# Designing a Minibinder Against an Imm33 Domain Immunity Protein, Round by Round

Our target is an immunity protein Imm33 domain-containing protein from Ornithinimicrobium. Immunity proteins typically protect bacteria from toxins. The sequence we work with may be one domain of it.

Target sequence: MELDAARVARIYGSPLHLPDPSEMLGLAQDAREEAWPLNGLRHRPEGGACGWFVWAGEELSADPDFFRPVHVGHLATRCPSVLPYLGLAPGWRFLIAPGYEDVWCDPSLLSPVVRRW

The binder is a minibinder of 92 residues, and this is where it starts.

Starting design: SSEEELRRILEAAFEKFLRGELPEEEIYEFEADEDLPFFRDREHGFFLQGFPRPGQIRTLRKRNGNRALQVTIEVDEDREVRVRIRRIDANQ

In silico complex, binder last:
């Protein structure tokens, strides 16, 4: 995982910012391996949260129950393909599917004021 | 429309890539006339989440075996779009 994450960060020019496996992230209810595409974005870490939010499909939902907290360490069994991207720094996003990746920085994710979804 | 133009460019590039006919690099330029919210082509496996804002660069990679199609999309302040398409080693 660390080597793959370092490679992704290097390719796209992100600082490497690995989350601790005991930190929490937001995982959408239907997000799992093979629920392509898998989408992610990272806000600033806060408290015990690493800042990641991961969901299946293209669209975020405004439903307050759309995301549930899970430990980063549990993601290996739910969505292993996401792991190499979790080392991307706050402000980064990914969208992945078999043989496809779209990785970019969105500085608006670093705002402490409002989450759009 | 900008979306139709980008779609045509990407679909044609991927078809050439699969046939081994894609040159080492292709560059396309056009004027953006709209923001792209998202488009999807499940048959060819393309997913584009939004259009880059002026000053941003978006890089997509689509893998086939040990090779990959890399697409770089850039928009300047005059809303001119540059699309650079390259063959790369998928492990780079």
């Amino acid at each position: 995982m660390e080597l793959d994450a370092a490679r992704v960060a290097r390719i796209y020019g992100s600082p490497l910012h690995l989350p601790d496996p005991s930190e929490m992230l937001g995982l959408a209810q239907d997000a799992r391996e093979e629920a392509w595409p898998l989408n992610g974005l990272r806000h600033r870490p806060e408290g015990g949260a690493c800042g990641w939010f991961v969901w299946a499909g293209e669209e975020l939902s405004a439903d307050p129950d759309f995301f549930r907290p899970v430990h980063v360490g549990h993601l290996a069994t739910r969505c292993p393909s996401v792991l190499p991207y979790l080392g991307l720094a706050p402000g980064w996003r990914f969208l992945i599917a078999p043989g496809y990746e779209d990785v970019w920085c969105d500085p608006s994710l670093l705002s402490p004021v409002v989450r759009r979804w | 429309s900008s979306e139709e133009e980008l779609r045509r460019i990407l679909e044609a590039a991927f078809e050439k890539f699969l046939r081994g006919e894609l040159p080492e690099e292709e560059i396309y330029e056009f004027e953006a006339d709209e923001d792209l919210p998202f488009f999807r082509d499940r048959e060819h496996g393309f997913f584009l989440q939004g259009f880059p804002r002026p000053g941003q660069i978006r890089t997509l990679r689509k893998r086939n075996g040990n090779r990959a199609l890399q697409v770089t999309i850039e928009v300047d302040e005059d809303r001119e779009v540059r699309v650079r398409i390259r063959r790369i080693d998928a492990n780079q």

Both the structures and the effects discussed here are computed, the effects from interface scores, and none comes from an experiment.

Let's look at how the starting design sits. Two neighboring stretches of the binder do most of the work. On its third strand, Phe47 packs against the target's Pro37, Leu95 and Tyr100, and its backbone hydrogen-bonds to Tyr100. Nearby, the side chain of Gln49 hydrogen-bonds to the target's Asn39 and to the backbone of Glu58. On the fourth strand, Arg58 forms a salt bridge with the target's Asp102 and packs on Trp104, while Thr59 rests on Tyr12 and Leu60 on Asp102. Arg61 packs on Ile11 and Glu101 and pairs backbone to backbone with Glu101. Lys62 lies on Tyr100, and Arg63 pairs with Gly99 through the backbone. Off to one side, on strand two, Arg40 forms a salt bridge with Glu58.

So the target offers a mix: acidic residues, a greasy and aromatic patch, and exposed strand backbone. In each round, substitutions go into the best design so far, which I'll call the baseline. Before you read on in each round, try guessing the result.

## Round 1: positions 40, 58 and 61

We begin with tyrosine in place of Arg40, lysine in place of Arg58 and tyrosine in place of Arg61. The combination is expected to be a much weaker binder, so the starting design remains the baseline. In that baseline, all three arginines touch acidic target residues: Glu58, Asp102 and Glu101 respectively. With the substitutions, the model no longer settles on a trustworthy placement, so there are no new contacts to compare. One likely contributor is the loss of positive charge at positions 40 and 61, though the round can't separate the three changes.

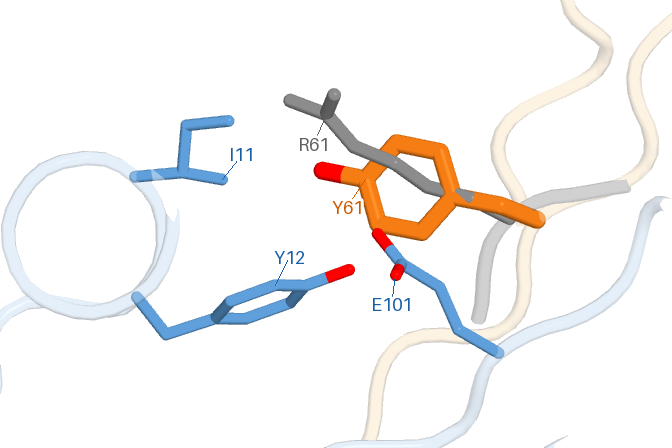
Close-up of tyrosine in place of Arg61, with the old side chain in gray, the new one in orange and the target's Ile11, Tyr12 and Glu101 in blue; the variant is laid onto the earlier design's pose. Only one of the repeated predictions is pictured each time, with dashes for its possible hydrogen bonds; the description keeps to bonds found in a majority of the models.

## Round 2: positions 47, 62, 63 and 91

Next come isoleucine in place of Phe47, alanine in place of Lys62, lysine in place of Arg63 and aspartate in place of Asn91. Predicted affinity decreases sharply, and the baseline stays put. Phe47 had been lying against the target's Pro37, Leu95 and Tyr100, Lys62 against Tyr100, and Arg63 against Gly99; Asn91, in a loop, only grazed Arg7. The new version has no reliable docked arrangement. Isoleucine is greasy but has no aromatic ring, which may matter beside Tyr100. Still, four changes arrive together, and none can be blamed alone.

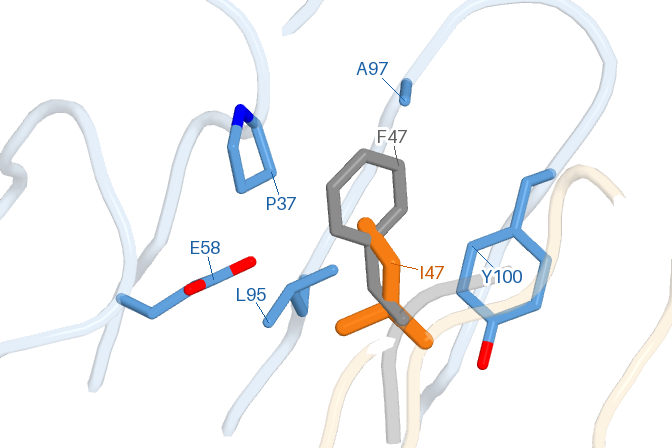
Close-up of isoleucine in place of Phe47, with the target's Pro37, Glu58, Leu95, Ala97 and Tyr100.

## Round 3: position 56

This round has a single substitution, isoleucine in place of Gln56, on strand four. It comes out ahead in the prediction and becomes the new baseline. Gln56 made only marginal contact with the target's Cys105 and Pro107. Ile56 packs on Trp104 instead, and nearby Thr59 gains a backbone-to-backbone hydrogen bond with Val103. The probable reason is simple: a greasy side chain suits the broad face of a tryptophan better than a polar one does.

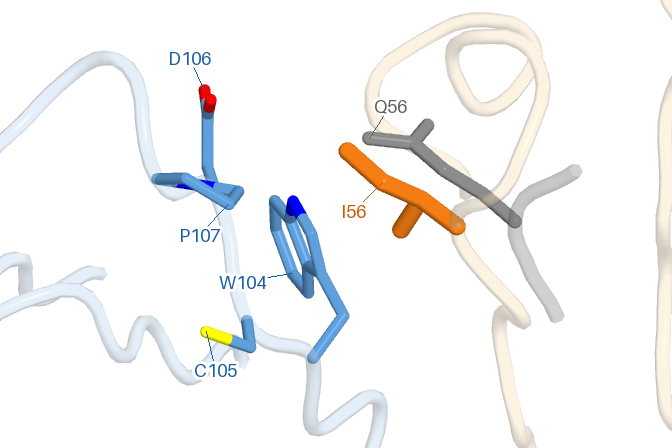
Close-up of isoleucine in place of Gln56, with the target's Trp104, Cys105, Asp106 and Pro107.

## Round 4: positions 47, 50, 58 and 60

Now we have tyrosine in place of Phe47, aspartate in place of Gly50, lysine in place of Arg58 and isoleucine in place of Leu60. The set ranks better, and all four substitutions are carried forward. Tyr47 keeps every contact Phe47 had. Lys58 likewise keeps the salt bridge to the target's Asp102 and the packing on Trp104. Gly50 had no steady partner, whereas Asp50 forms a salt bridge with Arg93 and packs on Trp104. Ile60 adds Tyr100 to its existing contact with Asp102, and Gln49 now packs on Glu58 too. The new pairing of opposite charges at position 50 plausibly helps, but the gain belongs to the group.

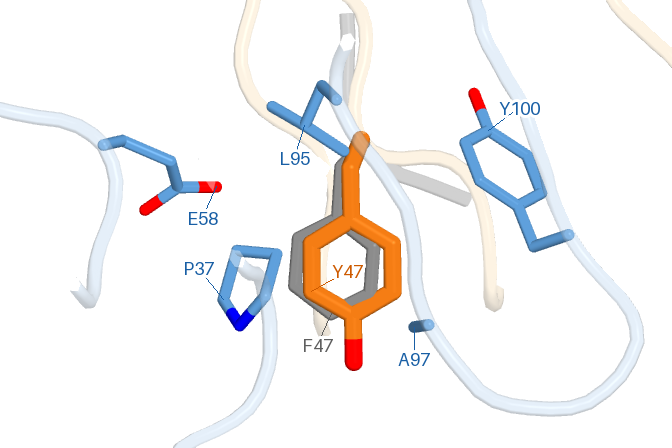
Close-up of tyrosine in place of Phe47, with the target's Pro37, Glu58, Leu95, Ala97 and Tyr100.

## Round 5: positions 48, 58 and 61

Here are tyrosine in place of Leu48, phenylalanine in place of Lys58 and glycine in place of Arg61. This trio is predicted to diminish binding severely, and the baseline is unchanged. Leu48 merely brushes the target's Tyr100 and Asp102, but Lys58 holds its salt bridge to Asp102, and Arg61 packs on Ile11 and Glu101. Arg61 also sits near Arg7, a like charge, so it isn't a perfect fit. The altered binder has no dependable pose. Phenylalanine can't replace lysine's charge opposite Asp102, which may be part of the trouble.

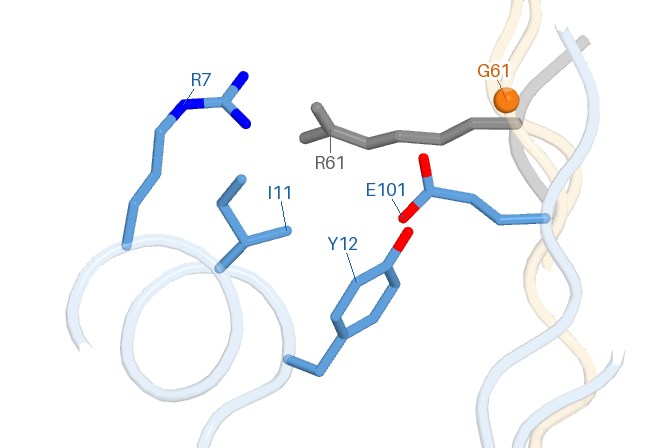
Close-up of glycine in place of Arg61, with the target's Arg7, Ile11, Tyr12 and Glu101; the variant is laid onto the earlier design's pose.

## Round 6: positions 46, 47, 61 and 90

The substitutions are arginine in place of Phe46, phenylalanine in place of Tyr47, methionine in place of Arg61 and glutamate in place of Ala90. Together they rank far worse, and the baseline survives. Phe46 had packed on the target's Tyr100, and the backbone of Ala90 had hydrogen-bonded to Arg7. Tyr47 and Arg61 had their familiar contacts. None of these can be traced in the variant, because its placement is too uncertain. Swapping an aromatic ring for a charged chain against Tyr100 could contribute, but the round doesn't isolate it.

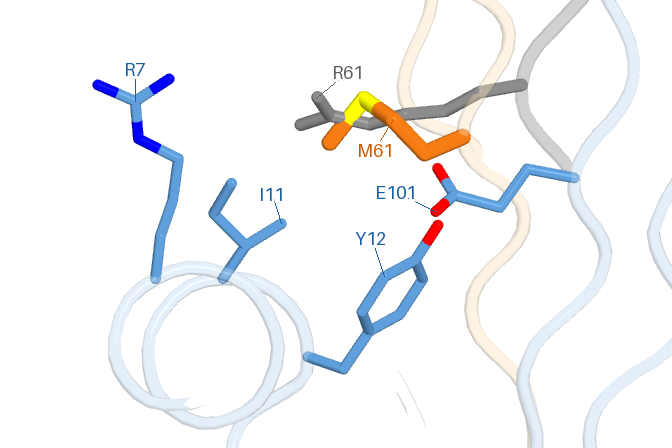
Close-up of methionine in place of Arg61, with the target's Arg7, Ile11, Tyr12 and Glu101.

## Round 7: position 49

We turn to one substitution, glutamate in place of Gln49. It is expected to be a weaker binder, so Gln49 stays. The two side chains are nearly the same size, which makes this an informative comparison. Gln49 hydrogen-bonds to the target's Asn39 and to the backbone of Glu58, and it packs on Glu58 and Leu95. Glu49 keeps only the packing on Leu95. The likely cause is charge: a second acid next to Glu58 should be repelled.

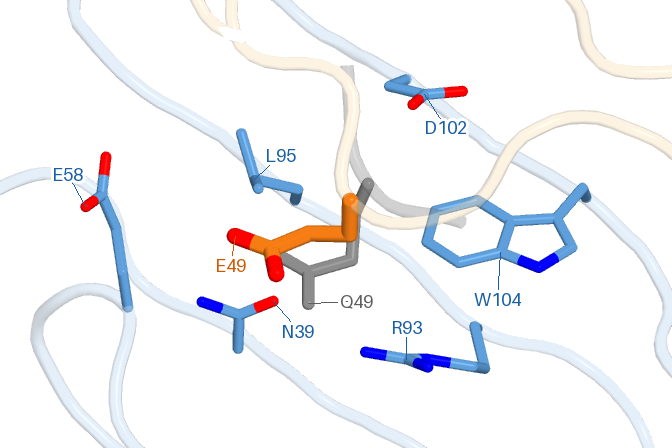
Close-up of glutamate in place of Gln49, with the target's Asn39, Glu58, Arg93, Leu95, Asp102 and Trp104.

## Round 8: positions 50, 56, 58 and 60

This time it's glycine in place of Asp50, valine in place of Ile56, asparagine in place of Lys58 and histidine in place of Ile60. Predicted affinity decreases by a wide margin, and the baseline holds. Asp50 and Lys58 had formed salt bridges with the target's Arg93 and Asp102. Ile56 had packed on Trp104 and Asp106, and Ile60 on Tyr100 and Asp102. The model finds no convincing pose for the new version. Losing two charges that face opposite charges may well hurt, although valine and histidine could share the cost.

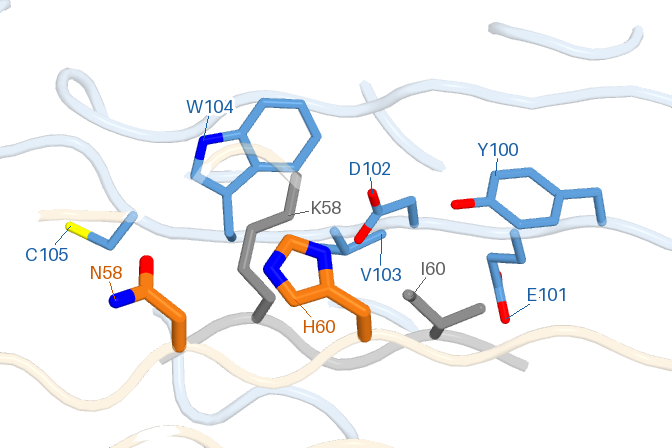
Close-up of histidine in place of Ile60 and asparagine in place of Lys58, with the target's Tyr100, Glu101, Asp102, Val103, Trp104 and Cys105.

## Round 9: positions 45, 59, 61 and 92

On the table are asparagine in place of Gly45, isoleucine in place of Thr59, methionine in place of Arg61 and proline in place of Gln92. The quartet comes out far behind in the prediction, and nothing is carried forward. Gly45 was barely in reach of the target's Tyr100. Thr59 packed on Tyr12 and paired with Val103 through the backbone, and the backbone of Gln92 hydrogen-bonded to Arg7. Once more, the complex is left without a clear arrangement. Methionine lacks the positive charge that Arg61 holds near Glu101, a possible factor among four.

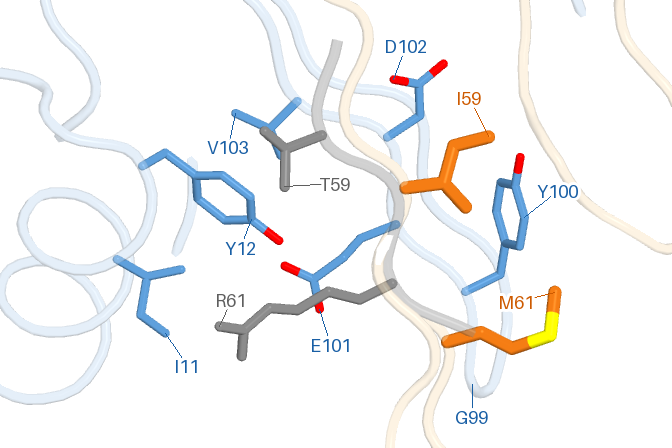
Close-up of methionine in place of Arg61 and isoleucine in place of Thr59, with the target's Ile11, Tyr12, Gly99, Tyr100, Glu101, Asp102 and Val103; the variant is laid onto the earlier design's pose.

## Round 10: positions 42, 47 and 49

We try aspartate in place of Arg42, arginine in place of Tyr47 and, again, glutamate in place of Gln49. The trio is expected to be a far weaker binder, and the baseline remains. Arg42 had no steady target contact, while Tyr47 sat against Pro37, Leu95 and Tyr100. The interface can't be placed with any confidence now. We already know that Glu49 alone carries a predicted penalty, but a smaller one than this. A charged arginine in Tyr47's largely greasy surroundings may add to it.

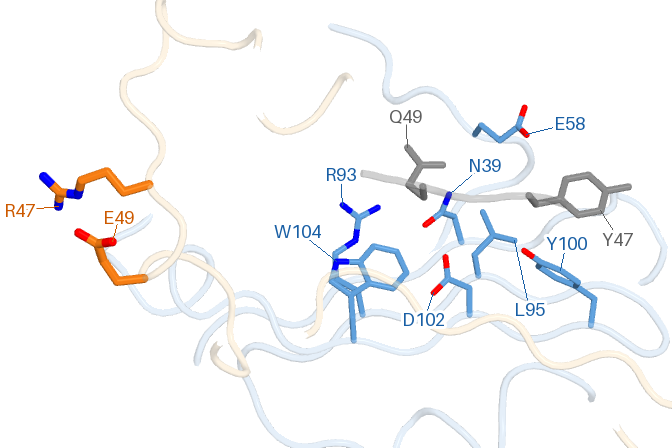
Close-up of glutamate in place of Gln49 and arginine in place of Tyr47, with the target's Asn39, Glu58, Arg93, Leu95, Tyr100, Asp102 and Trp104; the variant is laid onto the earlier design's pose.

## Round 11: positions 62, 63 and 91

The substitutions are tyrosine in place of Lys62, tryptophan in place of Arg63 and glutamate in place of Asn91. They are predicted to diminish binding greatly, so the baseline is kept. Lys62 had packed on the target's Tyr100, Arg63 had met Gly99 through both packing and backbone pairing, and the backbone of Asn91 had hydrogen-bonded to Arg7. No firm pose emerges to replace them. Tryptophan's bulk may be awkward at position 63, but that is only one candidate.

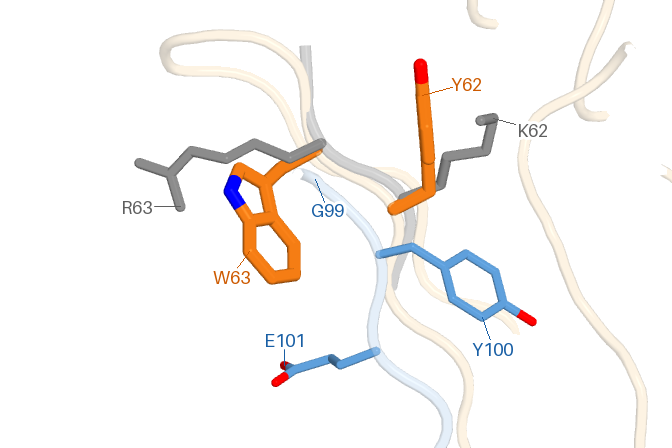
Close-up of tryptophan in place of Arg63 and tyrosine in place of Lys62, with the target's Gly99, Tyr100 and Glu101.

## Round 12: position 48

A lone substitution again: asparagine in place of Leu48. It ranks far worse, and Leu48 stays. This one deserves a pause, because Leu48 has only glancing contact with the target's Tyr100 and Asp102. Even so, the single change is enough to cost the model its confident placement. Asparagine is polar where leucine is greasy, but the listed contacts don't explain so large an effect.

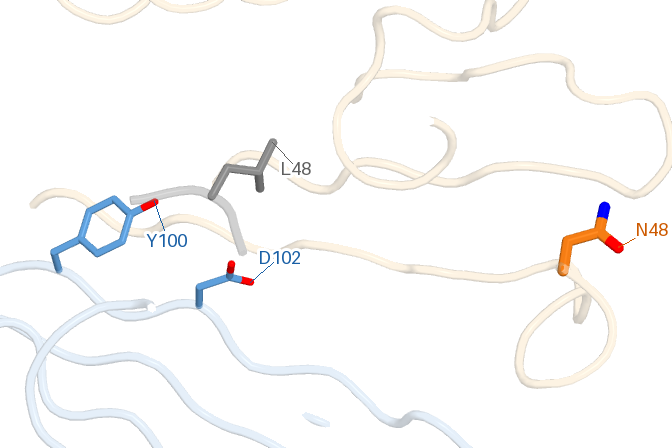
Close-up of asparagine in place of Leu48, with the target's Tyr100 and Asp102; the variant is laid onto the earlier design's pose.

## Round 13: positions 60, 61 and 62

Three neighbors change: methionine in place of Ile60, leucine in place of Arg61 and glutamine in place of Lys62. Predicted affinity decreases heavily, and the baseline stands. Ile60 and Lys62 had both packed on the target's Tyr100, and Arg61 on Ile11 and Glu101. The variant's position on the target is unresolved. Leucine can still offer greasy contact but no charge for Glu101, which may weaken this stretch; the other two changes remain suspects as well.

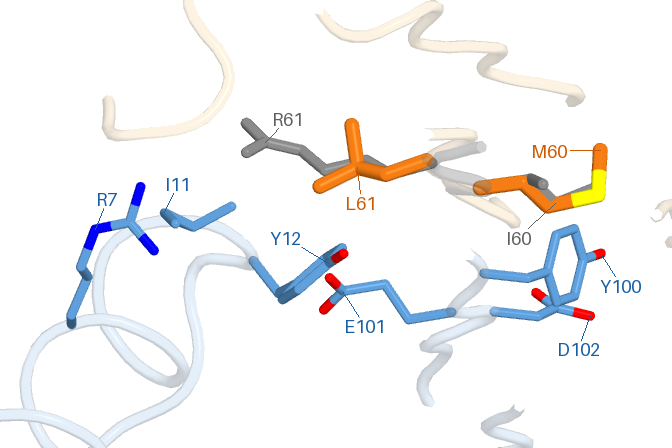
Close-up of leucine in place of Arg61 and methionine in place of Ile60, with the target's Arg7, Ile11, Tyr12, Tyr100, Glu101 and Asp102.

## Round 14: position 92

At the binder's last residue, we put tryptophan in place of Gln92. It comes out behind in the prediction, and the baseline keeps Gln92. The backbone of Gln92 had hydrogen-bonded to the target's Arg7. Trp92 loses that bond and makes only faint contact with Arg7 and Glu101, while Phe46 gives up its packing on Tyr100. The large new side chain probably disturbs the fit without finding a good surface of its own.

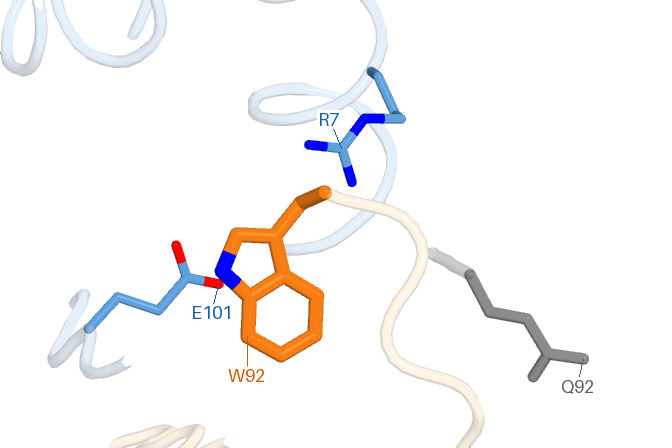
Close-up of tryptophan in place of Gln92, with the target's Arg7 and Glu101; the old binder is laid onto the new pose.

## Round 15: positions 46, 57 and 92

Our next set is tryptophan in place of Phe46, methionine in place of Ile57 and glutamate in place of Gln92. It is expected to be a stronger binder, and all three substitutions join the baseline. Trp46 keeps the packing on the target's Tyr100. Met57, like Ile57 before it, has little contact. Glu92 loses the backbone hydrogen bond to Arg7 and sits loosely near Arg7 and Ile11. Elsewhere, the side chain of Arg42 gains a hydrogen bond to the backbone of Trp36, and Tyr47 now packs on Ala97. A larger aromatic surface against Tyr100 may help, but the three changes can't be untangled.

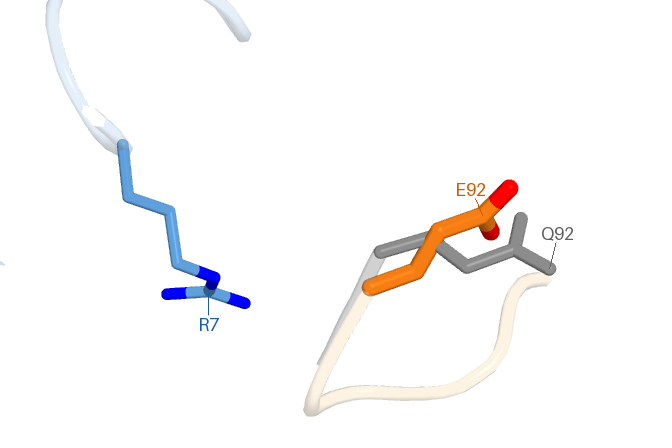
Close-up of glutamate in place of Gln92, with the target's Arg7.

## Round 16: position 47

Finally, we test phenylalanine in place of Tyr47 by itself. It ranks worse, and Tyr47 stays. Phe47 retains the packing on the target's Pro37, Leu95 and Tyr100 and the backbone hydrogen bond to Tyr100, but loses the contact with Ala97. The only chemical difference is tyrosine's hydroxyl group, so that group seems to be worth keeping, perhaps through the added contact.

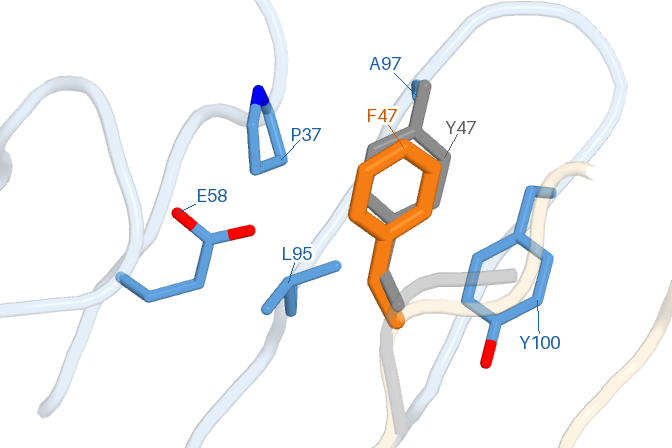
Close-up of phenylalanine in place of Tyr47, with the target's Pro37, Glu58, Leu95, Ala97 and Tyr100.

## Where the design ends up

The best design is the baseline from round 15, and it ranks far better than the starting one.

Final design: SSEEELRRILEAAFEKFLRGELPEEEIYEFEADEDLPFFRDREHGWYLQDFPRPGIMKTIRKRNGNRALQVTIEVDEDREVRVRIRRIDANE

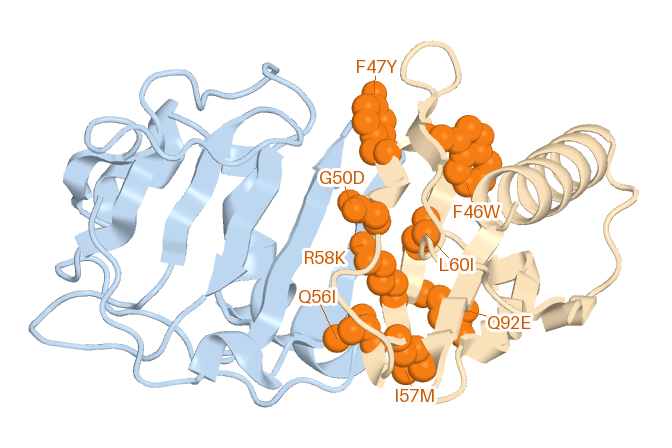
The whole final complex, with the target in pale blue, the binder in pale orange and the side chains that differ from the start as orange spheres.

## What this target wants from a binder

The predictions favor an aromatic pair on strand three. Position 47 wants tyrosine, which beats phenylalanine when tested alone, to cover Pro37, Leu95, Ala97 and Tyr100. Position 46 seems to suit a large aromatic against Tyr100, though tryptophan's gain there is shared. Isoleucine and arginine at 47, and arginine at 46, appear only in sets that fail badly.

Position 49 wants a neutral glutamine beside Glu58; glutamate is worse by itself. Position 48 should stay leucine, even though its contacts don't tell us why asparagine is so costly.

On strand four, position 56 favors isoleucine near Trp104 and Asp106. Position 58 wants a positive charge for Asp102, and arginine and lysine make the same contacts there. Isoleucine at 60 looks suitable, with its credit shared. Arg61 is best left alone: tyrosine, glycine, methionine and leucine all sit in sets that fail, although none is tested singly. The same caution covers Thr59, Lys62 and Arg63, which line the target's exposed strand edge.

Around the rim, positive side chains suit the acids: in the final model, Arg40 pairs with Glu59, Arg42 with Glu58 and Arg53 with Asp106. Asp50 is less certain, since its salt bridge to Arg93 isn't among the final contacts. At position 92, avoid bulky tryptophan; glutamate is acceptable in the one set that includes it.

Above all, the predictions favor keeping charges opposite, keeping the greasy patch greasy and aromatic, and changing the central strands sparingly.